# Substitutions in a minibinder against an N-acetylmuramoyl-L-alanine amidase

A tryptophan, set between a histidine and a leucine in a surface loop, marks this site on an N-acetylmuramoyl-L-alanine amidase from Pseudomonadota, an enzyme that cleaves peptidoglycan. Every statement about binding here came from a prediction of the interface, with structures and outcomes computed rather than measured.

Target sequence: MSDAVLPSPPITYAPLSYESRLARRTLRNIDMVVIHCTELPDMAMAREYGERVLYDSGTGNSGHYYIDRNGSIQQYVALERVAHHVRGHNPHTLGIELVNSGRYPHWLDSRHQQMREPYPDAQINALVTLLQWLEQQLPSVRRMAGHEALDTTQEAASDDPSRKIQRKRDPGPLFPWERIETAVRWVHAPR

Starting 65-residue minibinder: MDALVKEVMGMTEVSEEDFESIKERLLKEITELRKSRDKSSRARRRLRGLQQAYQVLHKIRDPNQ

Computed backbone of the complex, before any changes:
């Protein structure tokens, strides 16, 4: 008698140009999955932004996995590397980015903070498949959280700097947390 | 196109010190233009450009490290 081992979902490994400059880690250090949306119009722009070298280390910002609206999955960063996707949590987390416009292009405009694009079923189905496979592969993961729950910092609004708005709002109120919560045993809690 | 806006839109490999300096300059200019008596279409276009540059600066530099 044997338990079925879930196969890897289709994943295109497309490492960022600077992947080898990112810090190394063991997979046992990963204890939380962080859900993001790109707040960018498409995968091409998400790739462009992830490729930007921003830090003295020769690296930039990205998640590990990117899921397009049709459910195709690209991996920008190997899990043995620390991607820069959530301040204060990068060494112990992995990041999954869903392509979704979010607040694009008015991220910090106090009049445009609604996130109105729903997540297509194909995209969420791909996410569920990926998460169930990761649960099998990474027994050290116990938690999941949205970026917005882990980073509650505020910034001056672009339209009126006397106003403060939430810097990070992804994955936003249209993300179907209940579908994810029934798919894996992880606790949905940022702690 | 305003020189500060052009700088931000073409920005790569920005140190943390430079990021904070540019952010401060953008917020200062936005605040001054919002309080200005100059309501010309040129002033309004400059204001919108600075506001968008501020948003792009935060999107690309998002301090995740």
């Amino acid at each position: 008698m044997s338990d079925a081992v879930l196969p890897s979902p289709p994943i295109t490994y497309a490492p960022l140009s600077y992947e080898s400059r990112l810090a190394r880690r063991t997979l046992r250090n990963i204890d939380m999955v962080v859900i993001h949306c790109t707040e960018l119009p498409d995968m091409a722009m998400a790739r462009e932004y992830g490729e930007r070298v921003l830090y003295d280390s020769g690296t930039g910002n990205s998640g590990h996995y990117y899921i397009d609206r049709n459910g195709s999955i690209q991996q920008y960063v190997a899990l043995e590397r620390v991607a820069h996707h959530v301040r204060g949590h990068n060494p112990h987390t992995l990041g999954i980015e869903l392509v979704n416009s979010g607040r694009y292009p008015h991220w910090l405009d106090s009049r445009h903070q609604q996130m109105r694009e729903p997540y297509p079923d194909a995209q969420i189905n791909a996410l569920v498949t990926l998460l169930q496979w990761l649960e099998q592969q990474l027994p050290s993961v116990r938690r999941m959280a949205g970026h917005e729950a882990l980073d509650t910092t505020q910034e001056a609004a672009s339209d009126d700097p006397s106003r403060k708005i939430q810097r990070k709002r992804d994955p936003g109120p249209l993300f179907p947390w209940e579908r994810i919560e029934t798919a894996v045993r992880w606790v949905h809690a940022p702690r | 196109m305003d020189a500060l806006v052009k700088e931000v839109m073409g920005m790569t490999e920005v140190s943390e010190e430079d990021f904070e300096s540019i952010k401060e300059r953008l917020l200062k200019e936005i605040t001054e233009l919002r309080k200005s008596r100059d309501k010309s279409s040129r002033a309004r276009r400059r204001l919108r450009g600075l506001q968008q540059a501020y948003q792009v600066l935060h999107k690309i530099r998002d301090p995740n490290q």

Each trial altered the best design so far, the incumbent, and was compared with it. All substitutions were in the binder.

## Trial 1: p.Glu13Tyr

The binder's loop residue Glu13 rested against target Val53. Replacing it with tyrosine was predicted to be neutral, and the incumbent stayed. The ring lay on target Leu54 and Tyr55, while binder Arg61 lost its contacts with both, so gain and loss may have cancelled.

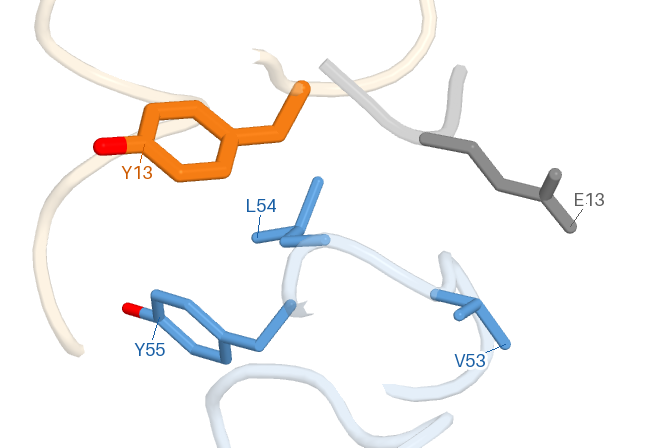
The p.Glu13Tyr substitution beside target Val53, Leu54 and Tyr55, with the old side chain gray, the new one orange and target residues blue. The close-ups each come from a single predicted structure, whose polar contacts are dashed; the text counts only contacts that most of the models share.

## Trial 2: p.Lys23Tyr and p.Arg34Glu

In the binder's second helix, Lys23 formed a salt bridge with target Glu155. Arg34 formed one with target Asp160 and hydrogen-bonded to the Asp159 backbone. The calculation strongly disfavored this pair. Tyr23 found no lasting partner, and Glu34 put a negative charge near Asp160. Removing positive charges from this acidic stretch probably hurt, though neither change was tested alone.

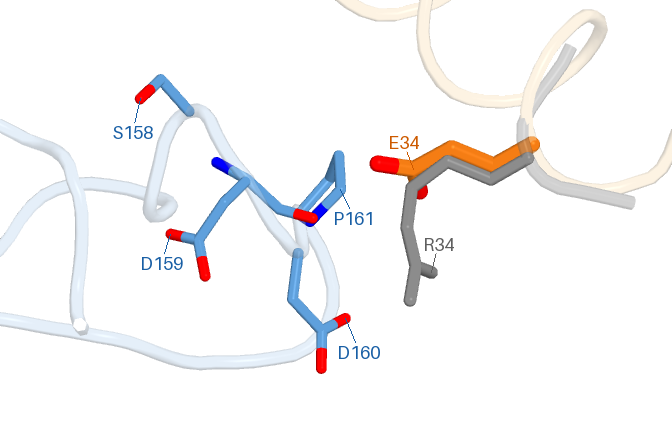
The p.Arg34Glu substitution near target Asp159 and Asp160.

## Trial 3: p.Glu13Pro and p.Gln55Glu

Binder Glu13 touched target Val53, while Gln55, in the third helix, hydrogen-bonded to the target backbone at Trp107, Leu108 and Asp109. The substitutions were predicted to be tolerated, without displacing the incumbent. Pro13 leaned on target Leu54. Glu55, shaped much like glutamine, kept the backbone bonds and added a hydrogen bond to target Ser158, perhaps offsetting repulsion from Asp109.

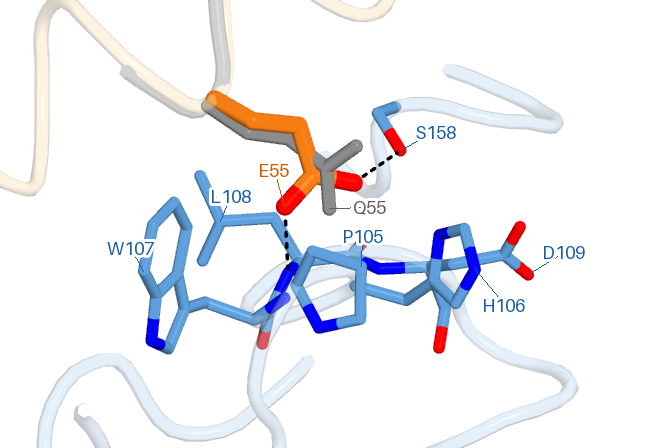
The p.Gln55Glu substitution with target Trp107, Leu108, Asp109 and Ser158.

## Trial 4: p.Leu27Ser

Leu27, in the binder's second helix, packed against target Ala156 and Pro161. The serine variant was expected to be a weaker binder. Ser27 reached only Pro161, and a small polar group probably covered this nonpolar patch poorly.

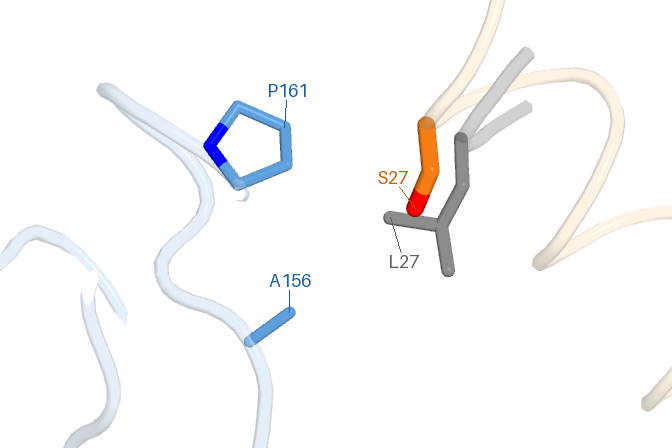
The p.Leu27Ser substitution opposite target Ala156 and Pro161.

## Trial 5: p.Ile30Val and p.Tyr54Glu

Binder Ile30 sat on target Pro161. Tyr54, in the binder's third helix, lay against target Leu108, Ala156 and Ser158 and hydrogen-bonded to the Ala156 backbone. Together the changes were predicted to be severely damaging. No reliable bound arrangement emerged. Trading an aromatic ring for a carboxylate near acidic loops was a plausible cause, but the valine may have contributed.

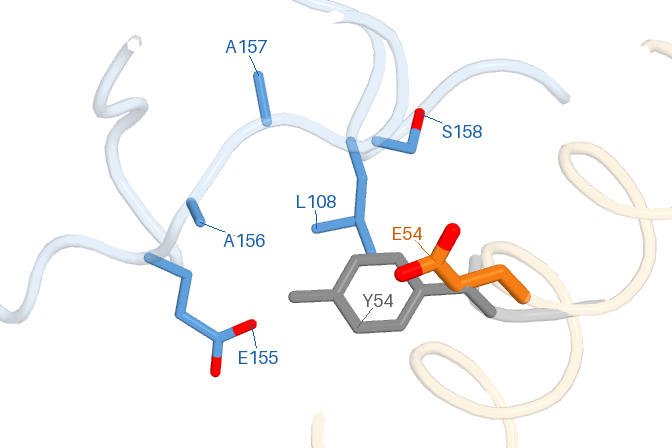
The p.Tyr54Glu substitution with target Leu108, Ala156 and Ser158.

## Trial 6: p.Gln52Leu and p.Arg61Lys

Gln52, in the binder's third helix, hydrogen-bonded to the backbone of target Pro105. Arg61, in the binder's tail, bonded to the backbone of target Leu54 and touched Tyr55. This combination was predicted to impair binding. Leu52, whose side chain cannot hydrogen-bond, made no persistent contact, and Lys61 sat near the positive target Arg52. Either could have accounted for the decline.

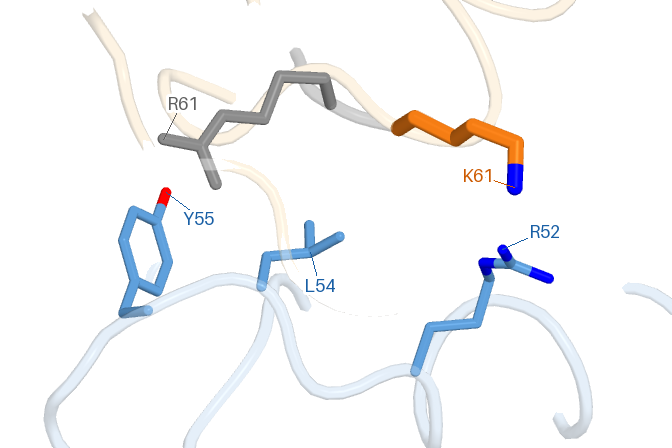
The p.Arg61Lys substitution near target Arg52, Leu54 and Tyr55.

## Trial 7: p.Tyr54Asn

Binder Tyr54, which spanned target Leu108, Ala156 and Ser158, was now changed alone. Asparagine was predicted to be highly deleterious. Again the complex could not be modelled with confidence. Since asparagine is uncharged, losing the large ring and its hydroxyl apparently sufficed to unsettle the interface.

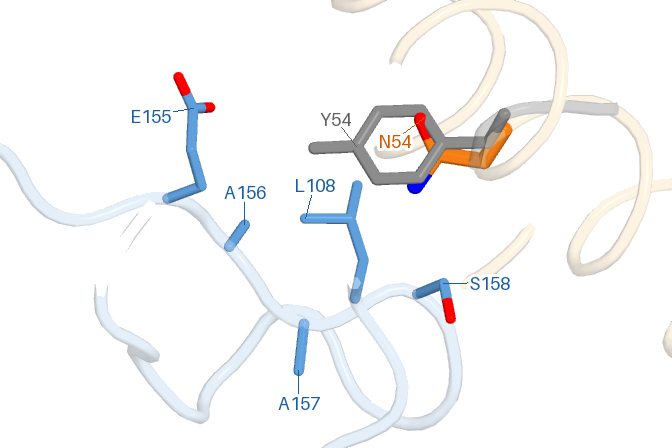
The p.Tyr54Asn substitution with target Leu108, Ala156 and Ser158.

## Trial 8: p.Glu13Gly

This substitution removed the binder side chain that touched target Val53. It was predicted to improve binding and gave a new incumbent. Gly13 formed a main-chain hydrogen bond with the backbone of target Leu54, and the backbone of binder Met9 bonded to target Arg52. Glycine's flexibility may have let the loop settle in a way that glutamate, tyrosine and proline did not.

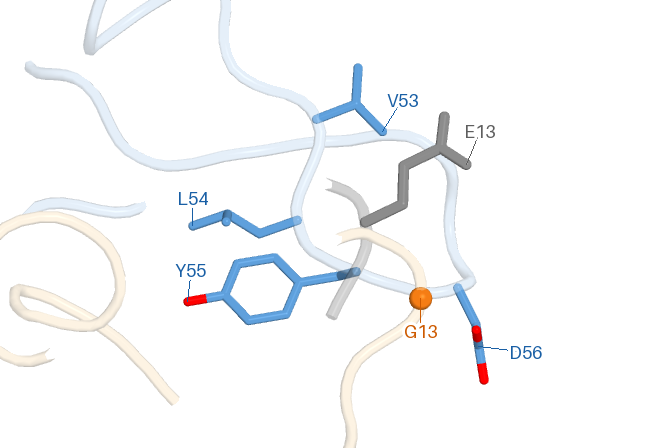
The p.Glu13Gly substitution alongside target Val53, Leu54, Tyr55 and Asp56.

## Trial 9: p.Leu27Phe

With Gly13 carried forward, binder Leu27 still lay on target Ala156 and Pro161. Phenylalanine was expected to make a much weaker binder. It touched only Pro161, binder Tyr54 lost its packing against target Ala156, and the Gly13 backbone bond disappeared. The ring was probably too bulky, shifting the binder on the site.

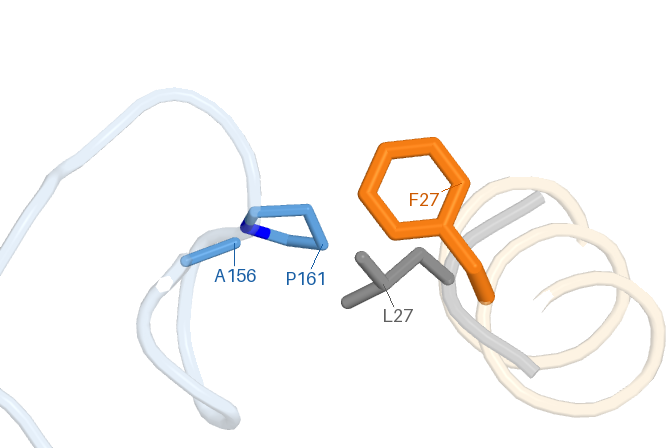
The p.Leu27Phe substitution opposite target Ala156 and Pro161.

## Trial 10: p.Val56Phe and p.Pro63Ala

Val56, in the binder's third helix, only grazed target Tyr49 and Trp107. Pro63, in the tail, rested on target Asn61, His84 and His85. The pair was predicted to be advantageous, and both joined Gly13 in the incumbent. Phe56 packed against target Tyr49 and Arg52, while Ala63 touched target His85 and Val86 and made a backbone hydrogen bond to Tyr55. The ring may have filled spare room, and alanine offered a backbone NH that proline lacks, but their contributions were not separated.

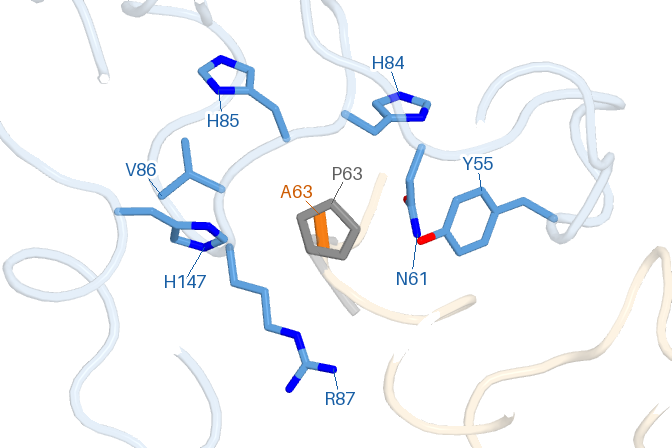
The p.Pro63Ala substitution among target Tyr55, Asn61, His84, His85 and Val86.

## Trial 11: p.Tyr54Leu and p.Ala63Asp

Binder Tyr54 contacted target Leu108, Ala156 and Ser158, and Ala63 met target Tyr55, His85 and Val86. The calculation disfavored the double substitution. Leu54 retained only target Ser158, suggesting that a nonpolar chain could not match tyrosine's reach. Asp63 kept target His85 and bonded through its backbone to Asn90, but lost Tyr55 and Val86, so it may have shared the cost.

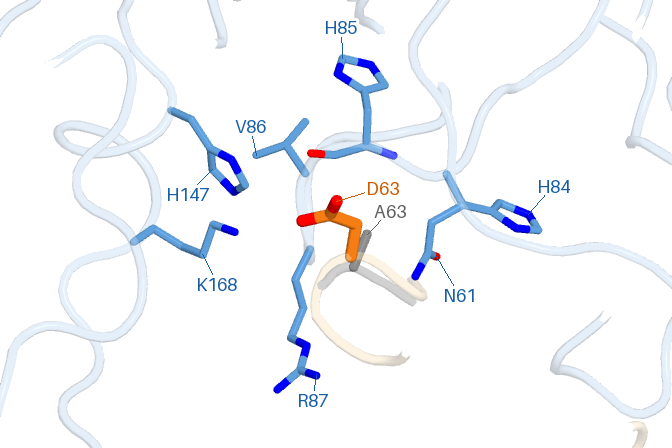
The p.Ala63Asp substitution near target His84, His85 and Val86.

## Trial 12: p.Lys59Ile and p.Ala63Ser

Lys59, in the binder's third helix, ran along target Leu40, Tyr49 and Trp107 and hydrogen-bonded to the Thr38 backbone. Binder Ala63 touched target His85 and Val86 and bonded to Tyr55. A weaker binder was expected from these changes. Ile59 kept the aromatic contacts but lost Leu40 and Thr38, consistent with its shorter chain and missing amine. Ser63 exchanged the Tyr55 bond for one to target Asn90, leaving the cause uncertain.

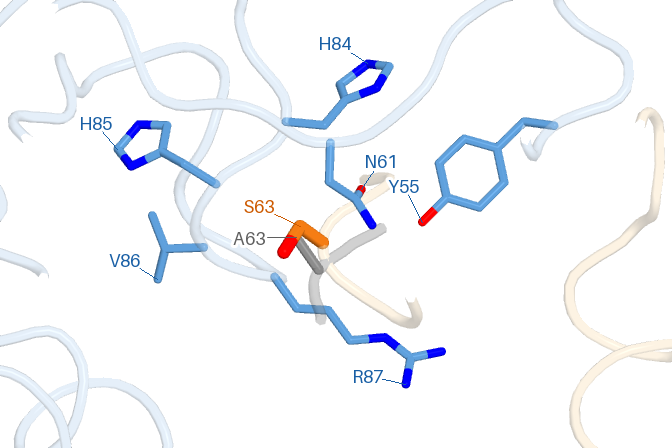
The p.Ala63Ser substitution among target Tyr55, Asn61, His84 and His85.

## Trial 13: p.Ile30Ser and p.Arg34Tyr

Binder Ile30 covered target Pro161, and Arg34 engaged target Asp159 and Asp160. Binding was predicted to be greatly impaired. Neither new side chain held a stable contact. The second helix had lost both nonpolar packing and a salt bridge, which probably loosened its hold on this loop.

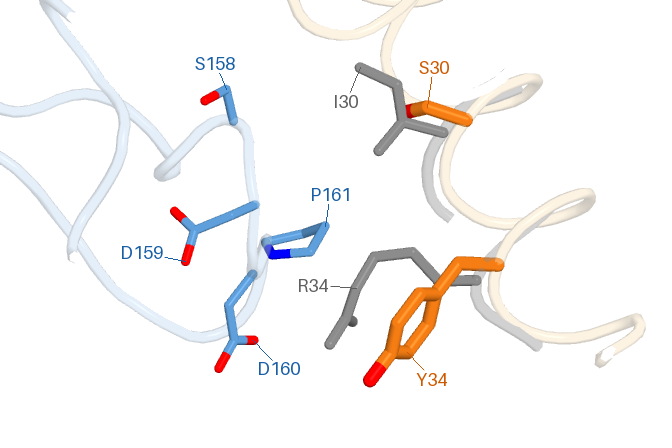
The p.Arg34Tyr and p.Ile30Ser substitutions facing target Asp159, Asp160 and Pro161.

## Trial 14: p.Leu27Val

Binder Leu27, against target Ala156 and Pro161, was shortened to valine. The change was predicted to be neutral and was not retained. Val27 merely brushed Pro161, so the contacts did not explain why it fared better than serine. A modest aliphatic side chain may simply have been enough here.

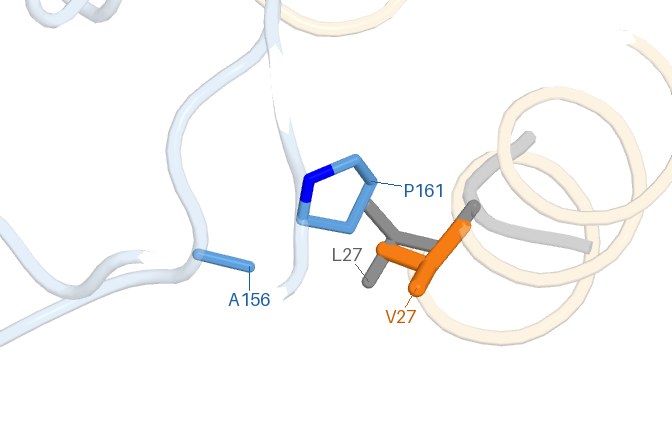
The p.Leu27Val substitution opposite target Ala156 and Pro161.

## Trial 15: p.Gln51Gly

Gln51, in the binder's third helix, touched target Ser158 and hydrogen-bonded to its backbone. Glycine was predicted to be deleterious. The bond vanished and little contact remained. Within a helix, glycine's flexibility may also have been a liability.

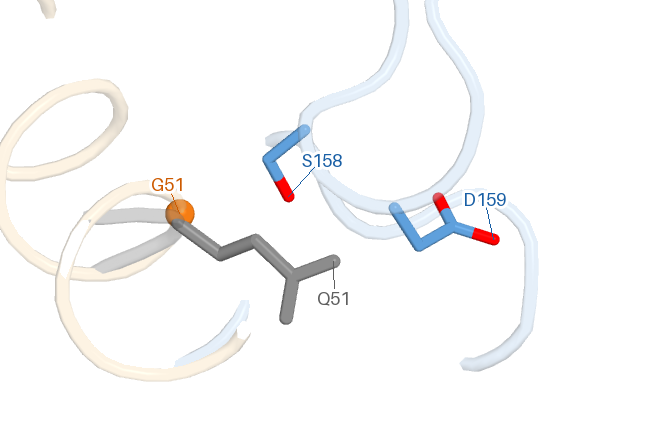
The p.Gln51Gly substitution beside target Ser158 and Asp159.

## Trial 16: p.Thr31Trp and p.His58Asp

Thr31, in the binder's second helix, scarcely reached target Pro161, while His58, in the third, lay on target Leu108 and Glu155. These substitutions were predicted to be damaging. Trp31 packed against target Pro161 and Ser162, and Asp58 gained a salt bridge with target Arg167 but sat close to Glu155. That repulsion, or the tryptophan's bulk, may have outweighed the added contacts.

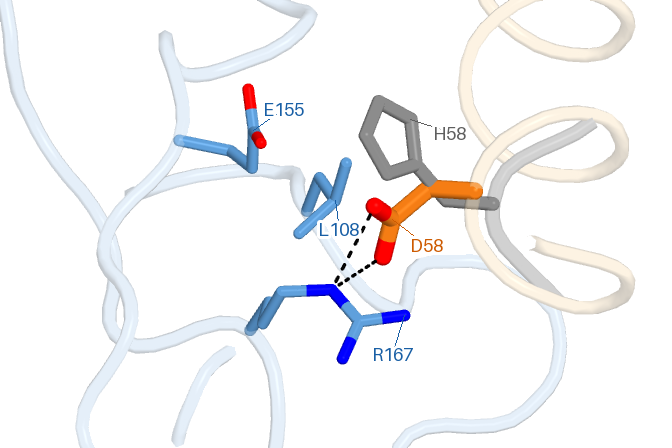
The p.His58Asp substitution with target Leu108, Glu155 and Arg167.

## Trial 17: p.Asn64Gln

Asn64, in the binder's tail, touched target Arg87 and hydrogen-bonded through its backbone to target Asn90. Glutamine was predicted to be tolerated, and the incumbent stood. Both interactions persisted, as might be expected of a slightly longer amide side chain.

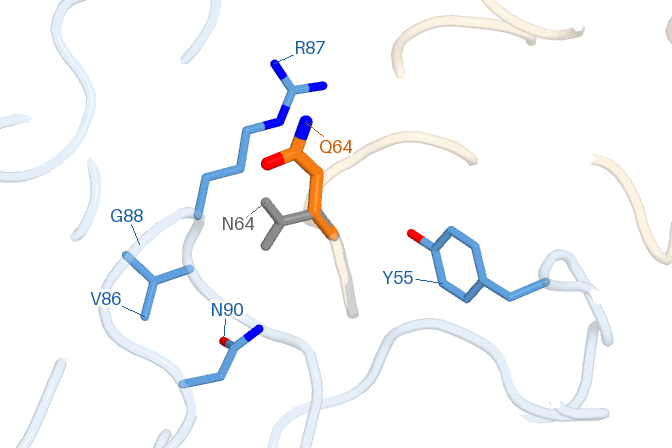
The p.Asn64Gln substitution near target Arg87 and Asn90.

## The resulting design

The overall best came from trial 10 and carried p.Glu13Gly, p.Val56Phe and p.Pro63Ala. Its interface was modelled confidently, and it was expected to be a much stronger binder than the starting design.

Final sequence: MDALVKEVMGMTGVSEEDFESIKERLLKEITELRKSRDKSSRARRRLRGLQQAYQFLHKIRDANQ

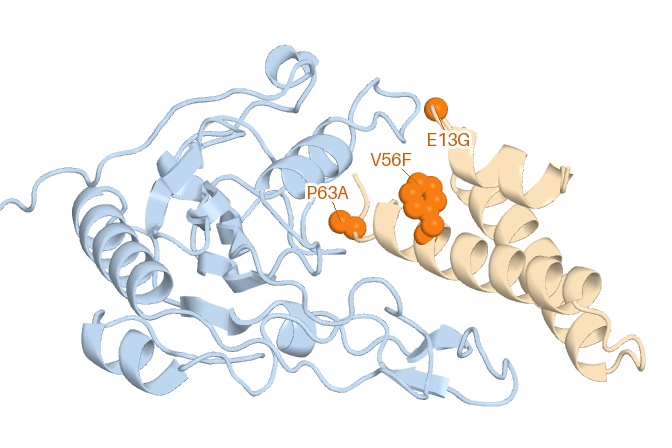
The whole final complex, with the target pale blue, the binder pale orange and side chains that differ from the start as orange spheres.

## What this target wants from a binder

The predictions favored a third helix with tyrosine at binder position 54, spanning target Leu108, Ala156 and Ser158, and glutamine at 51, bonding to the Ser158 backbone. Glutamine at 55 held the target's Trp107 loop, and glutamate was tolerated there in a paired change. Evidence from pairs also supported histidine at 58, lysine at 59 reaching target Thr38, and phenylalanine at 56 against target Tyr49 and Arg52.

On the second helix, they favored leucine or valine at 27 and, again from pairs, isoleucine at 30 over target Pro161, with Lys23 and Arg34 facing target Glu155 and Asp160. In the binder's loops, they favored backbone hydrogen bonding, with glycine at 13 and, alongside Phe56, alanine at 63. Either amide side chain served at 64.

The calculations argued against replacing binder Tyr54, putting serine or phenylalanine at 27, or stripping the side chain from 51. Less directly, they cautioned against removing the second helix's positive charges or placing acidic residues at 34 and 58, beside the target's own carboxylates.